# Fitting an antibody to a DUF427 protein

The surface this antibody covers combines a loop and its flanking strands, a short stretch near the N-terminus, and a patch of aromatic side chains beside a glutamate. It belongs to a DUF427 domain-containing protein from Pseudomonas knackmussii.

Target sequence: MNTPAHEHPIQIKTHSGRVDVHYDGELIASTQDALVLQEANYPPVFYIPERDTRPGYFVRSPHHTFCPFKGEASYYNLVHEGRVSENAAWTYEAPKASVAMIRGHIAFYPEQVRIHAED

Starting antibody Fv: VH: EVQLVESGGGLVQPGGSLRLSCAASGFDFILYNIHWVRQAPGKGLEWVASIQALLNQIYYADSVKGRFTISADTSKNTAYLQMNSLRAEDTAVYYCARFGFHPSYGEETYWGQGTLVTVSS VL: DIQMTQSPSSLSASVGDRVTITCRASQSVGIFLAWYQQKPGKAPKLLIYSASNLASGVPSRFSGSRSGTDFTLTISSLQPEDFATYYCQQFLNPPITFGQGTKVEIK

The predicted pose of the binder on its target:
């Protein structure tokens, strides 16, 4: 679906401050280099560099979705000591050119994790 | 469980002031856009103001700009609407709402129960 | 500012009827349009988001569609609990604006 950019505005900005993500009480990501994606009047979404996530909490899911504006999203389940939260995180491995900055970043469903952001 | 609870409504004379509160529970409201929407008796919905506290993005409807101030106290997970120079046409039920349209899950929008503000001499 | 013109302002219908409500935006809002249902004394309830996506827990008899700046809410077979007032809302840009509402009454 090709929609003119003014009908579907997406803005990506760097966040100046630390962003921490906890899952099941565990710190699973911490970064000073988060991106914030704003899509029209949707709530903002933090995108965390994959290098700033902790291994061992993320398991690839077979689930995929497609966004005409961002591309194909791959998903992770979050896991810790027997707890599994399905499709609680996502990434765009080959994002569309207009949102290329989010490549190599992971976003989280905010009701599945605790996100703390310094401003 | 996501909840929004408004308080602070009441009867006030024209020119007076009130402060409404919107207490959020079950989510970290700093991650969302919080809106005030009002509805005069027998009338439709009118958006009033919004705040995105993390990004300090604040917007007002023209009908209230300069008279109303939206703010947030992140330590209390609470948004506020300070209403000054109140007029009879400000009489309405005031709702706070979270418009959480998440593409991956089709997020639910949450509304509080509303609080009545009556501006009358 | 984006104005939302909703029609009709009211309608009367019987249980089982197909009901169609339209909303026109004064300029393009893309897909950033929602539909709400409101019953007397209650807060509005989300029915449709992003023009055509059914909100969680909403019956499949509700559907939304878009043609340019024209948006339609359809109730395929009206049920007793569907008598209410319906609003469209654009959320592309502040100021966020609503249509004036459509009251659906029992015939």
């Amino acid at each position: 679906m090709n929609t003119p950019a003014h009908e579907h505005p997406i803005q990506i900005k760097t966040h100046s401050g630390r962003v921490d993500v906890h899952y099941d009480g565990e710190l699973i990501a911490s970064t000073q280099d988060a991106l914030v994606l704003q899509e029209a009047n949707y709530p903002p979404v933090f995108y965390i560099p994959e290098r700033d996530t902790r291994p061992g909490y993320f398991v690839r899911s077979p689930h995929h979705t497609f966004c005409p504006f961002k591309g194909e999203a791959s998903y992770y389940n979050l896991v810790h000591e027997g707890r599994v939260s399905e499709n609680a995180a996502w990434t765009y491995e080959a994002p569309k050119a207009s949102v290329a900055m989010i490549r190599g970043h992971i976003a989280f469903y905010p009701e599945q994790v605790r996100i703390h952001a310094e401003d | 469980e996501v909840q929004l609870v408004e308080s602070g409504g009441g009867l006030v004379q024209p020119g007076g002031s009130l402060r409404l509160s919107c207490a959020a529970s079950g989510f970290d409201f700093i991650l969302y856009n919080i809106h005030w929407v009002r509805q005069a008796p027998g009338k439709g919905l009118e958006w009033v103001a919004s705040i995105q506290a993390l990004l300090n993005q604040i917007y007002y409807a023209d009908s209230v700009k300069g008279r109303f101030t939206i703010s947030a106290d992140t330590s209390k997970n609470t948004a506020y609407l300070q209403m000054n120079s109140l007029r009879a046409e400000d009489t309405a039920v005031y709702y706070c709402a979270r418009f959480g349209f998440h593409p991956s899950y089709g997020e639910e929008t949450y509304w509080g129960q509303g609080t009545l503000v009556t501006v009358s001499s | 500012d984006i104005q939302m013109t909703q029609s009709p302002s009211s309608l009367s219908a019987s249980v089982g009827d197909r009901v169609t409500i339209t909303c026109r935006a004064s300029q393009s809002v893309g897909i950033f349009l929602a539909w709400y249902q409101q019953k007397p004394g209650k807060a509005p309830k989300l029915l449709i988001y992003s023009a055509s996506n059914l909100a969680s827990g909403v019956p499949s008899r509700f559907s939304g569609s878009r043609s340019g700046t024209d948006f339609t809410l359809t109730i395929s077979s009206l049920q007793p609990e569907d008598f209410a007032t319906y609003y469209c809302q654009q959320f592309l840009n502040p100021p966020i604006t609503f249509g004036q509402g459509t009251k659906v009454e029992i015939k």

Numbering runs sequentially along each chain. Both antibody chains meet the target's A40–P44 loop. The light chain also reaches target E7–P9, while heavy-chain CDR-H3 extends to W90, Y109 and E111.

All structures and binding effects here are computed, and none has been measured. Each variant is compared with the parent, the best design so far.

## 1. What do heavy-chain Y105P/E107G and light-chain F91Y do?

Predicted affinity is far lower. In the parent, heavy-chain Y105 rests against target Y109, heavy-chain E107 has no steady partner, and light-chain F91 engages target N41 and Y42. The variant cannot be placed reliably on the target, so its contacts cannot show which change is responsible.

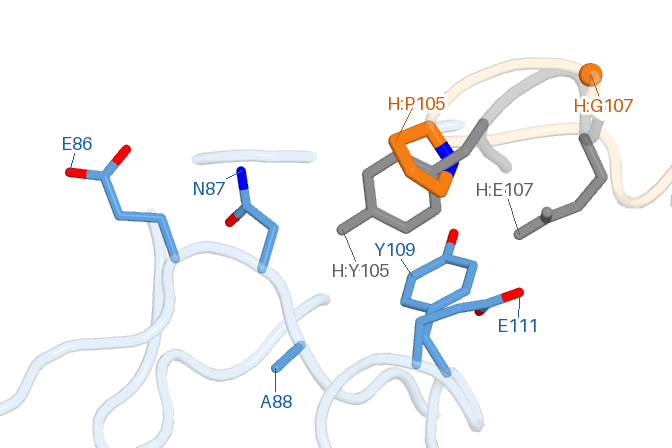
Heavy-chain Y105P/E107G near target Y109 and E111, with old side chains gray, new ones orange and target residues blue. Only one of the repeated predictions is pictured each time, with dashes for its possible hydrogen bonds; the text follows the consensus of the predictions, so the two can differ.

## 2. How do heavy-chain H102N and light-chain G30I fare?

They underperform badly in silico. Heavy-chain H102 originally lies against target W90 and Y109, while light-chain G30 grazes target E7. Asparagine may fit the aromatic patch less well, or isoleucine may crowd its loop, but there is no dependable complex to check.

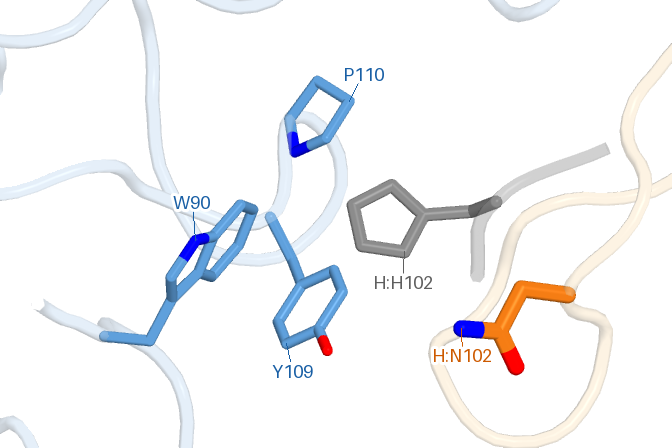
Heavy-chain H102N beside target W90, Y109 and P110.

## 3. What happens with heavy-chain Q52L/L55G/Y105R?

By the model, this variant is much less likely to bind. The parent's Q52 and L55 meet target P44, L55 also covers V36 and Q38, and Y105 meets target Y109. Losing both a leucine side chain and an aromatic ring plausibly costs nonpolar contact, though the new arrangement is uncertain.

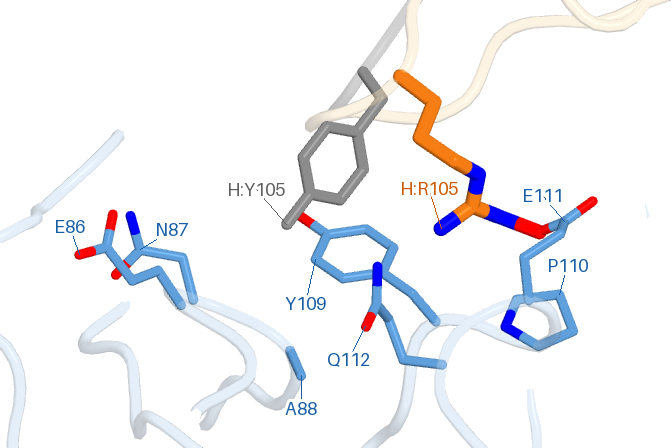
Heavy-chain Y105R with target E86, Y109 and E111.

## 4. What about heavy-chain N33D with light-chain F32L?

The modelled interaction gets much weaker. Heavy-chain N33 normally hydrogen-bonds to the backbone of target N41, and light-chain F32 sits among target H8, A40 and Y42. Aspartate lacks asparagine's donor group, and leucine lacks a broad ring. Either could matter, and no convincing binding geometry emerges.

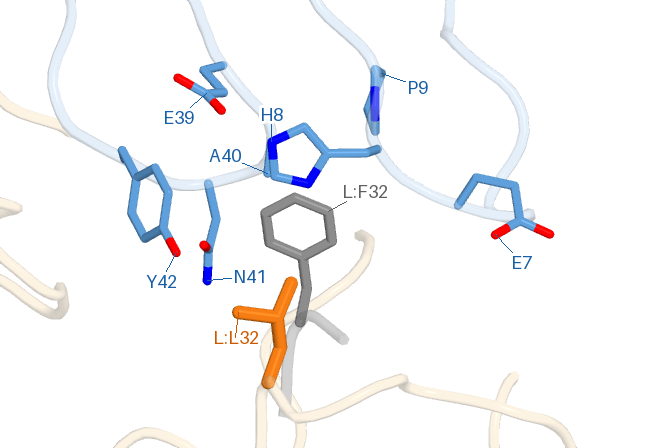
Light-chain F32L among target H8, A40 and Y42.

## 5. Where do heavy-chain L31R and light-chain V29L lead?

Predicted affinity drops sharply. In the parent, heavy-chain L31 makes a hydrophobic contact with target I115, while light-chain V29 only brushes target E7. A charged arginine seems a poor partner for isoleucine, but the changes come together and the variant's placement is unresolved.

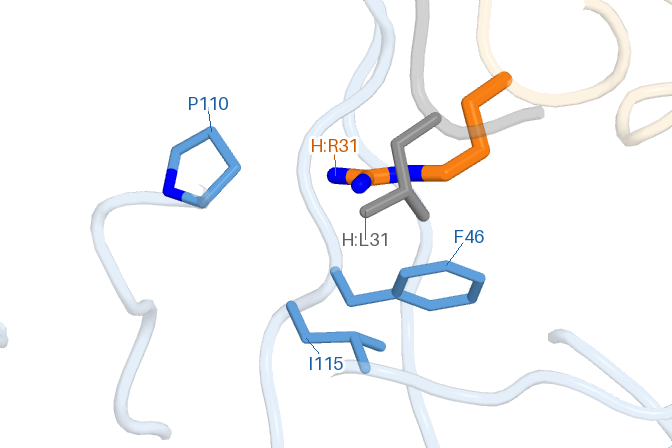
Heavy-chain L31R near target F46, P110 and I115.

## 6. How does heavy-chain L54F/R98K compare?

It falls far behind the parent in silico. K98 preserves the salt bridge to target E111, and F54 keeps target F46 while exchanging A117 for H15. Nearby, heavy-chain L55 loses target V36 and Q38, and light-chain hydrogen bonds to target N41 rearrange. The larger ring may displace its neighbour, although the lysine could also contribute.

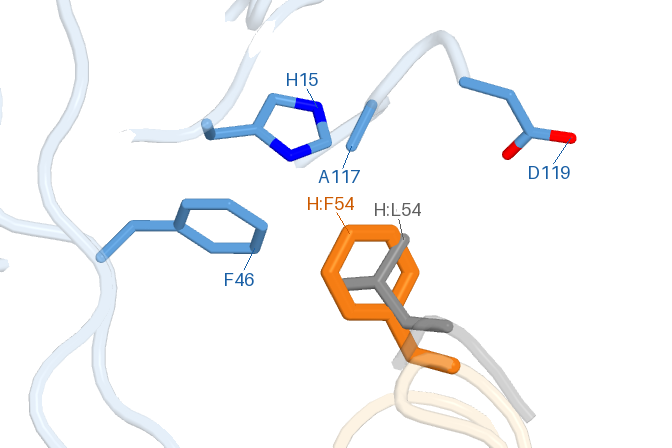
Heavy-chain L54F with target H15, F46 and A117.

## 7. What does heavy-chain Y105F/G106R do?

The modelled interaction gets stronger, and this variant becomes the parent. F105 lies against target Y109 as tyrosine did, suggesting that the ring suffices without its hydroxyl. Neither glycine nor arginine at heavy-chain 106 has a steady partner here, so the contacts leave the gain unexplained.

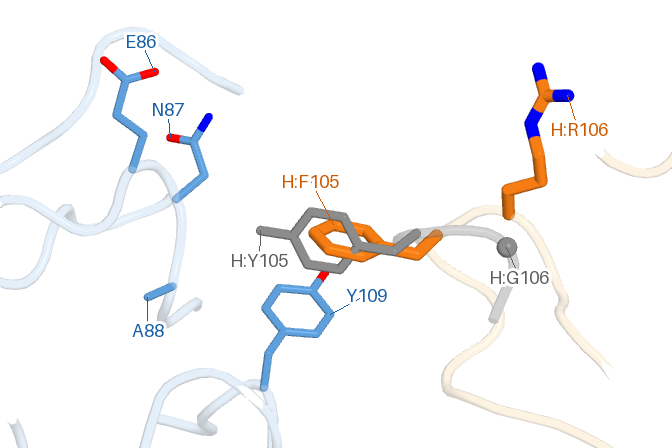
Heavy-chain Y105F/G106R near target E86, N87, A88 and Y109.

## 8. What comes of heavy-chain F29I/S104P and light-chain I96L?

Predicted affinity is higher, and all three changes carry forward. Where heavy-chain S104 only skimmed the surface, proline nestles against target Y75, W90 and Y109, with a backbone hydrogen bond to Y109. Heavy-chain 29 still has no steady contact, and light-chain 96 stays against target N41.

Elsewhere in the heavy chain, F105 gains target T65 and R106 gains Y109, while L54 loses A117, P103 loses Y42, and E108 approaches the like-charged E111. Proline's rigid, nonpolar ring suits an aromatic patch and may explain the gain, but it is never tested alone.

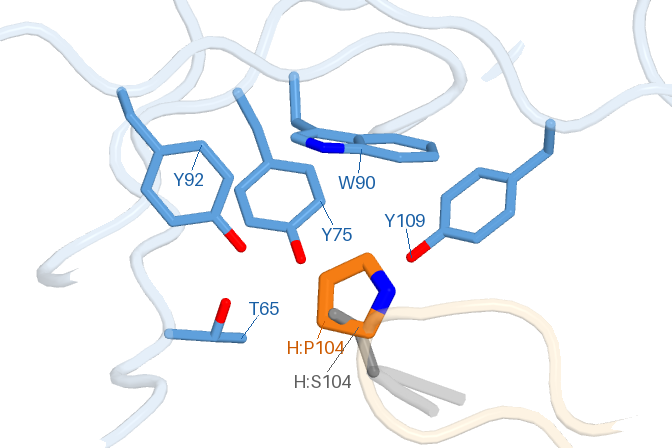
Heavy-chain S104P beside target Y75, W90 and Y109.

## 9. How do heavy-chain F101G/E108F and light-chain N93S perform?

The model finds binding much less likely. Heavy-chain F108 replaces a like-charge encounter with packing against target E111, and heavy-chain P103 gains target E39 and Y42. However, heavy-chain F105 leaves target T65, and light-chain P94 leaves N41. Heavy-chain 101 and light-chain 93 have little contact before or after, so any harm from them may come through loop shape.

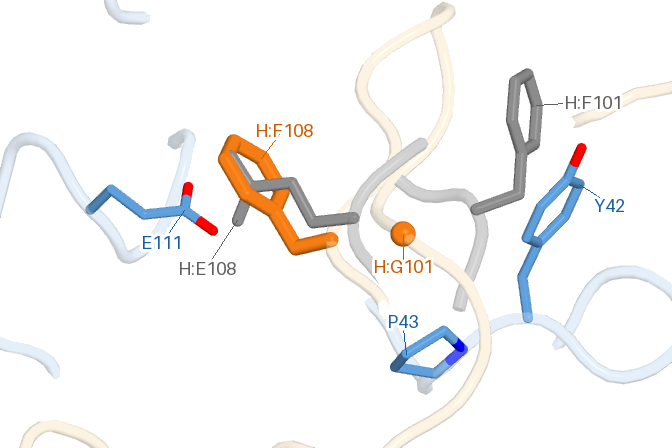
Heavy-chain F101G/E108F with target Y42, P43 and E111.

## 10. What if heavy-chain F101G joins light-chain F91Y/N93S?

This combination also underperforms by a wide margin in silico. Light-chain 91, previously just brushing target A40 and N41, now meets Y42, as does heavy-chain P103. Meanwhile, heavy-chain L31 loses target I115 and F105 loses T65. The changes shared with the previous variant are suspects, but cannot be separated.

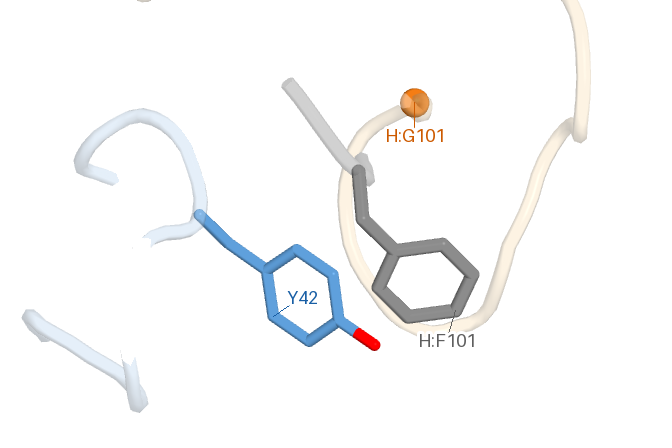
Heavy-chain F101G beside target Y42.

## 11. What follows from heavy-chain H102F/P103L and light-chain L96H?

Predicted affinity is about the same, so the parent stays. Heavy-chain 102 now lacks a steady contact with either side chain, and L103 trades proline's contact with target V45 for a faint one with W90. Light-chain H96 adds a hydrogen bond to target N41, and heavy-chain D28 gains a salt bridge to target R114. Gains and losses may cancel.

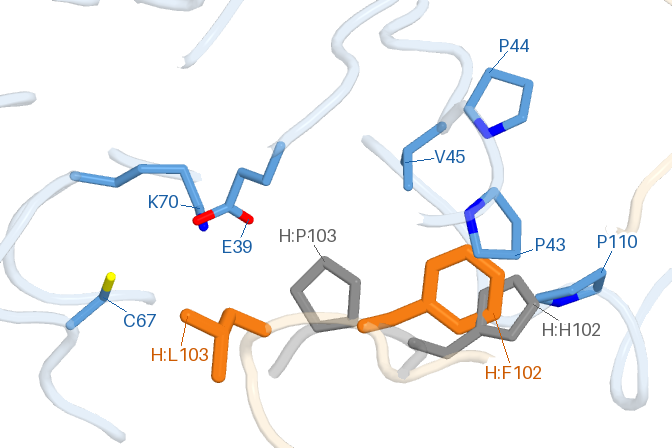
Heavy-chain H102F/P103L near target P43, V45 and P110.

## 12. What is the effect of heavy-chain Y32S/F101L?

The modelled interaction weakens greatly. L101 gains target Y42, where phenylalanine only grazed P43. But S32 gives up most of tyrosine's contact with target P43 and P110, heavy-chain F105 loses T65, and heavy-chain R106 loses the parent's salt bridge to E111. Aromatic rings pair well with prolines, so shrinking Y32 is one plausible cause.

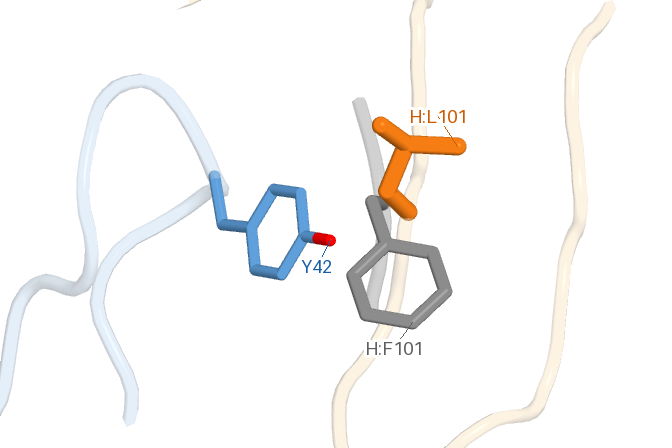
Heavy-chain F101L next to target Y42.

## 13. How about heavy-chain P103F with light-chain P94L/L96H?

Binding becomes far less likely, by the model. In the parent, heavy-chain P103 meets target V45, and light-chain P94 and L96 meet N41. No reliable arrangement is found for the variant. Since L96H was tolerated alongside P103L in variant 11, suspicion falls on phenylalanine's bulk or the loss of the light-chain proline.

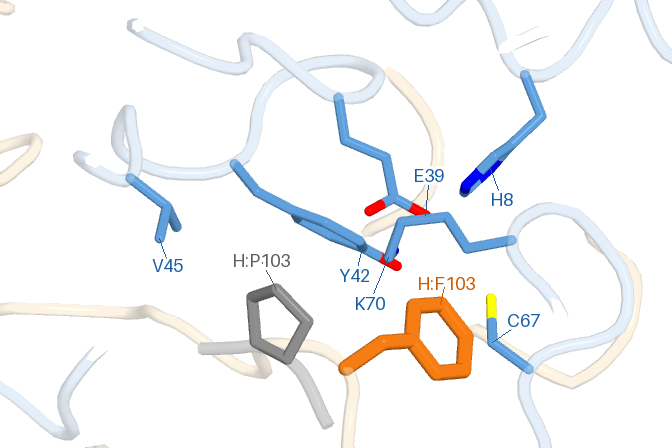
Heavy-chain P103F among target E39, Y42 and V45.

## 14. What do heavy-chain Q57N and light-chain F91Y bring?

Predicted affinity is much lower. Heavy-chain 57 loses its hydrogen bond to target Q38, perhaps because asparagine is too short, while light-chain 91 remains in marginal contact. Heavy-chain L54 takes over target P44 from L55, and light-chain P94 loses target N41. Either change could be responsible.

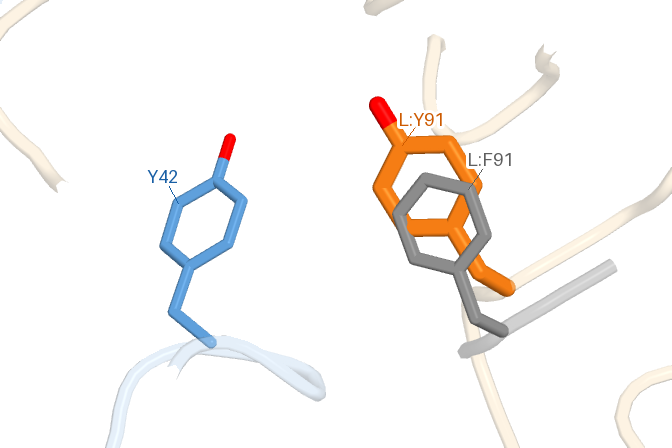
Light-chain F91Y beside target Y42.

## What this target wants from a binder

The best design is variant 8, which far outperforms the start in silico. It carries heavy-chain F29I/S104P/Y105F/G106R and light-chain I96L.

Final sequence: VH: EVQLVESGGGLVQPGGSLRLSCAASGFDIILYNIHWVRQAPGKGLEWVASIQALLNQIYYADSVKGRFTISADTSKNTAYLQMNSLRAEDTAVYYCARFGFHPPFREETYWGQGTLVTVSS VL: DIQMTQSPSSLSASVGDRVTITCRASQSVGIFLAWYQQKPGKAPKLLIYSASNLASGVPSRFSGSRSGTDFTLTISSLQPEDFATYYCQQFLNPPLTFGQGTKVEIK

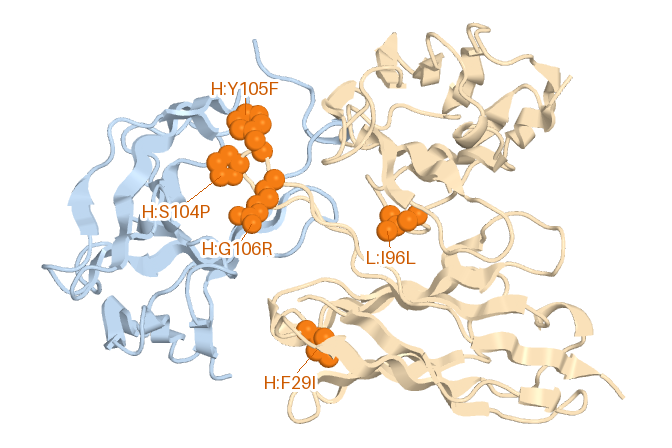
The final complex, with the target pale blue, the binder pale orange and side chains that differ from the start as orange spheres.

The predictions favor a CDR-H3 that presents rings to the target's hydrophobic surface: heavy-chain P103 at V45, P104 at Y75, W90 and Y109, and F105 at T65 and F66. Arginines meet the acidic spots, with heavy-chain R106 at target E111 and light-chain R66 at E7.

Around the target's central loop, the favored design keeps aromatics at heavy-chain Y32 and light-chain F32, and nonpolar side chains at light-chain 92, 94 and 96. Heavy-chain N33 and Q57 and light-chain S50 supply hydrogen bonds to target N41, Q38 and Y42, respectively. Heavy-chain leucines 31, 54 and 55 cover target I115, F46 and V36.

The predictions disfavor combinations that charge or resize those leucines, shrink either residue 32, replace heavy-chain F101, remove the aromatic ring at heavy-chain 105, or include light-chain F91Y. Because every variant has several changes, these preferences are firmer for the combinations than for any single residue.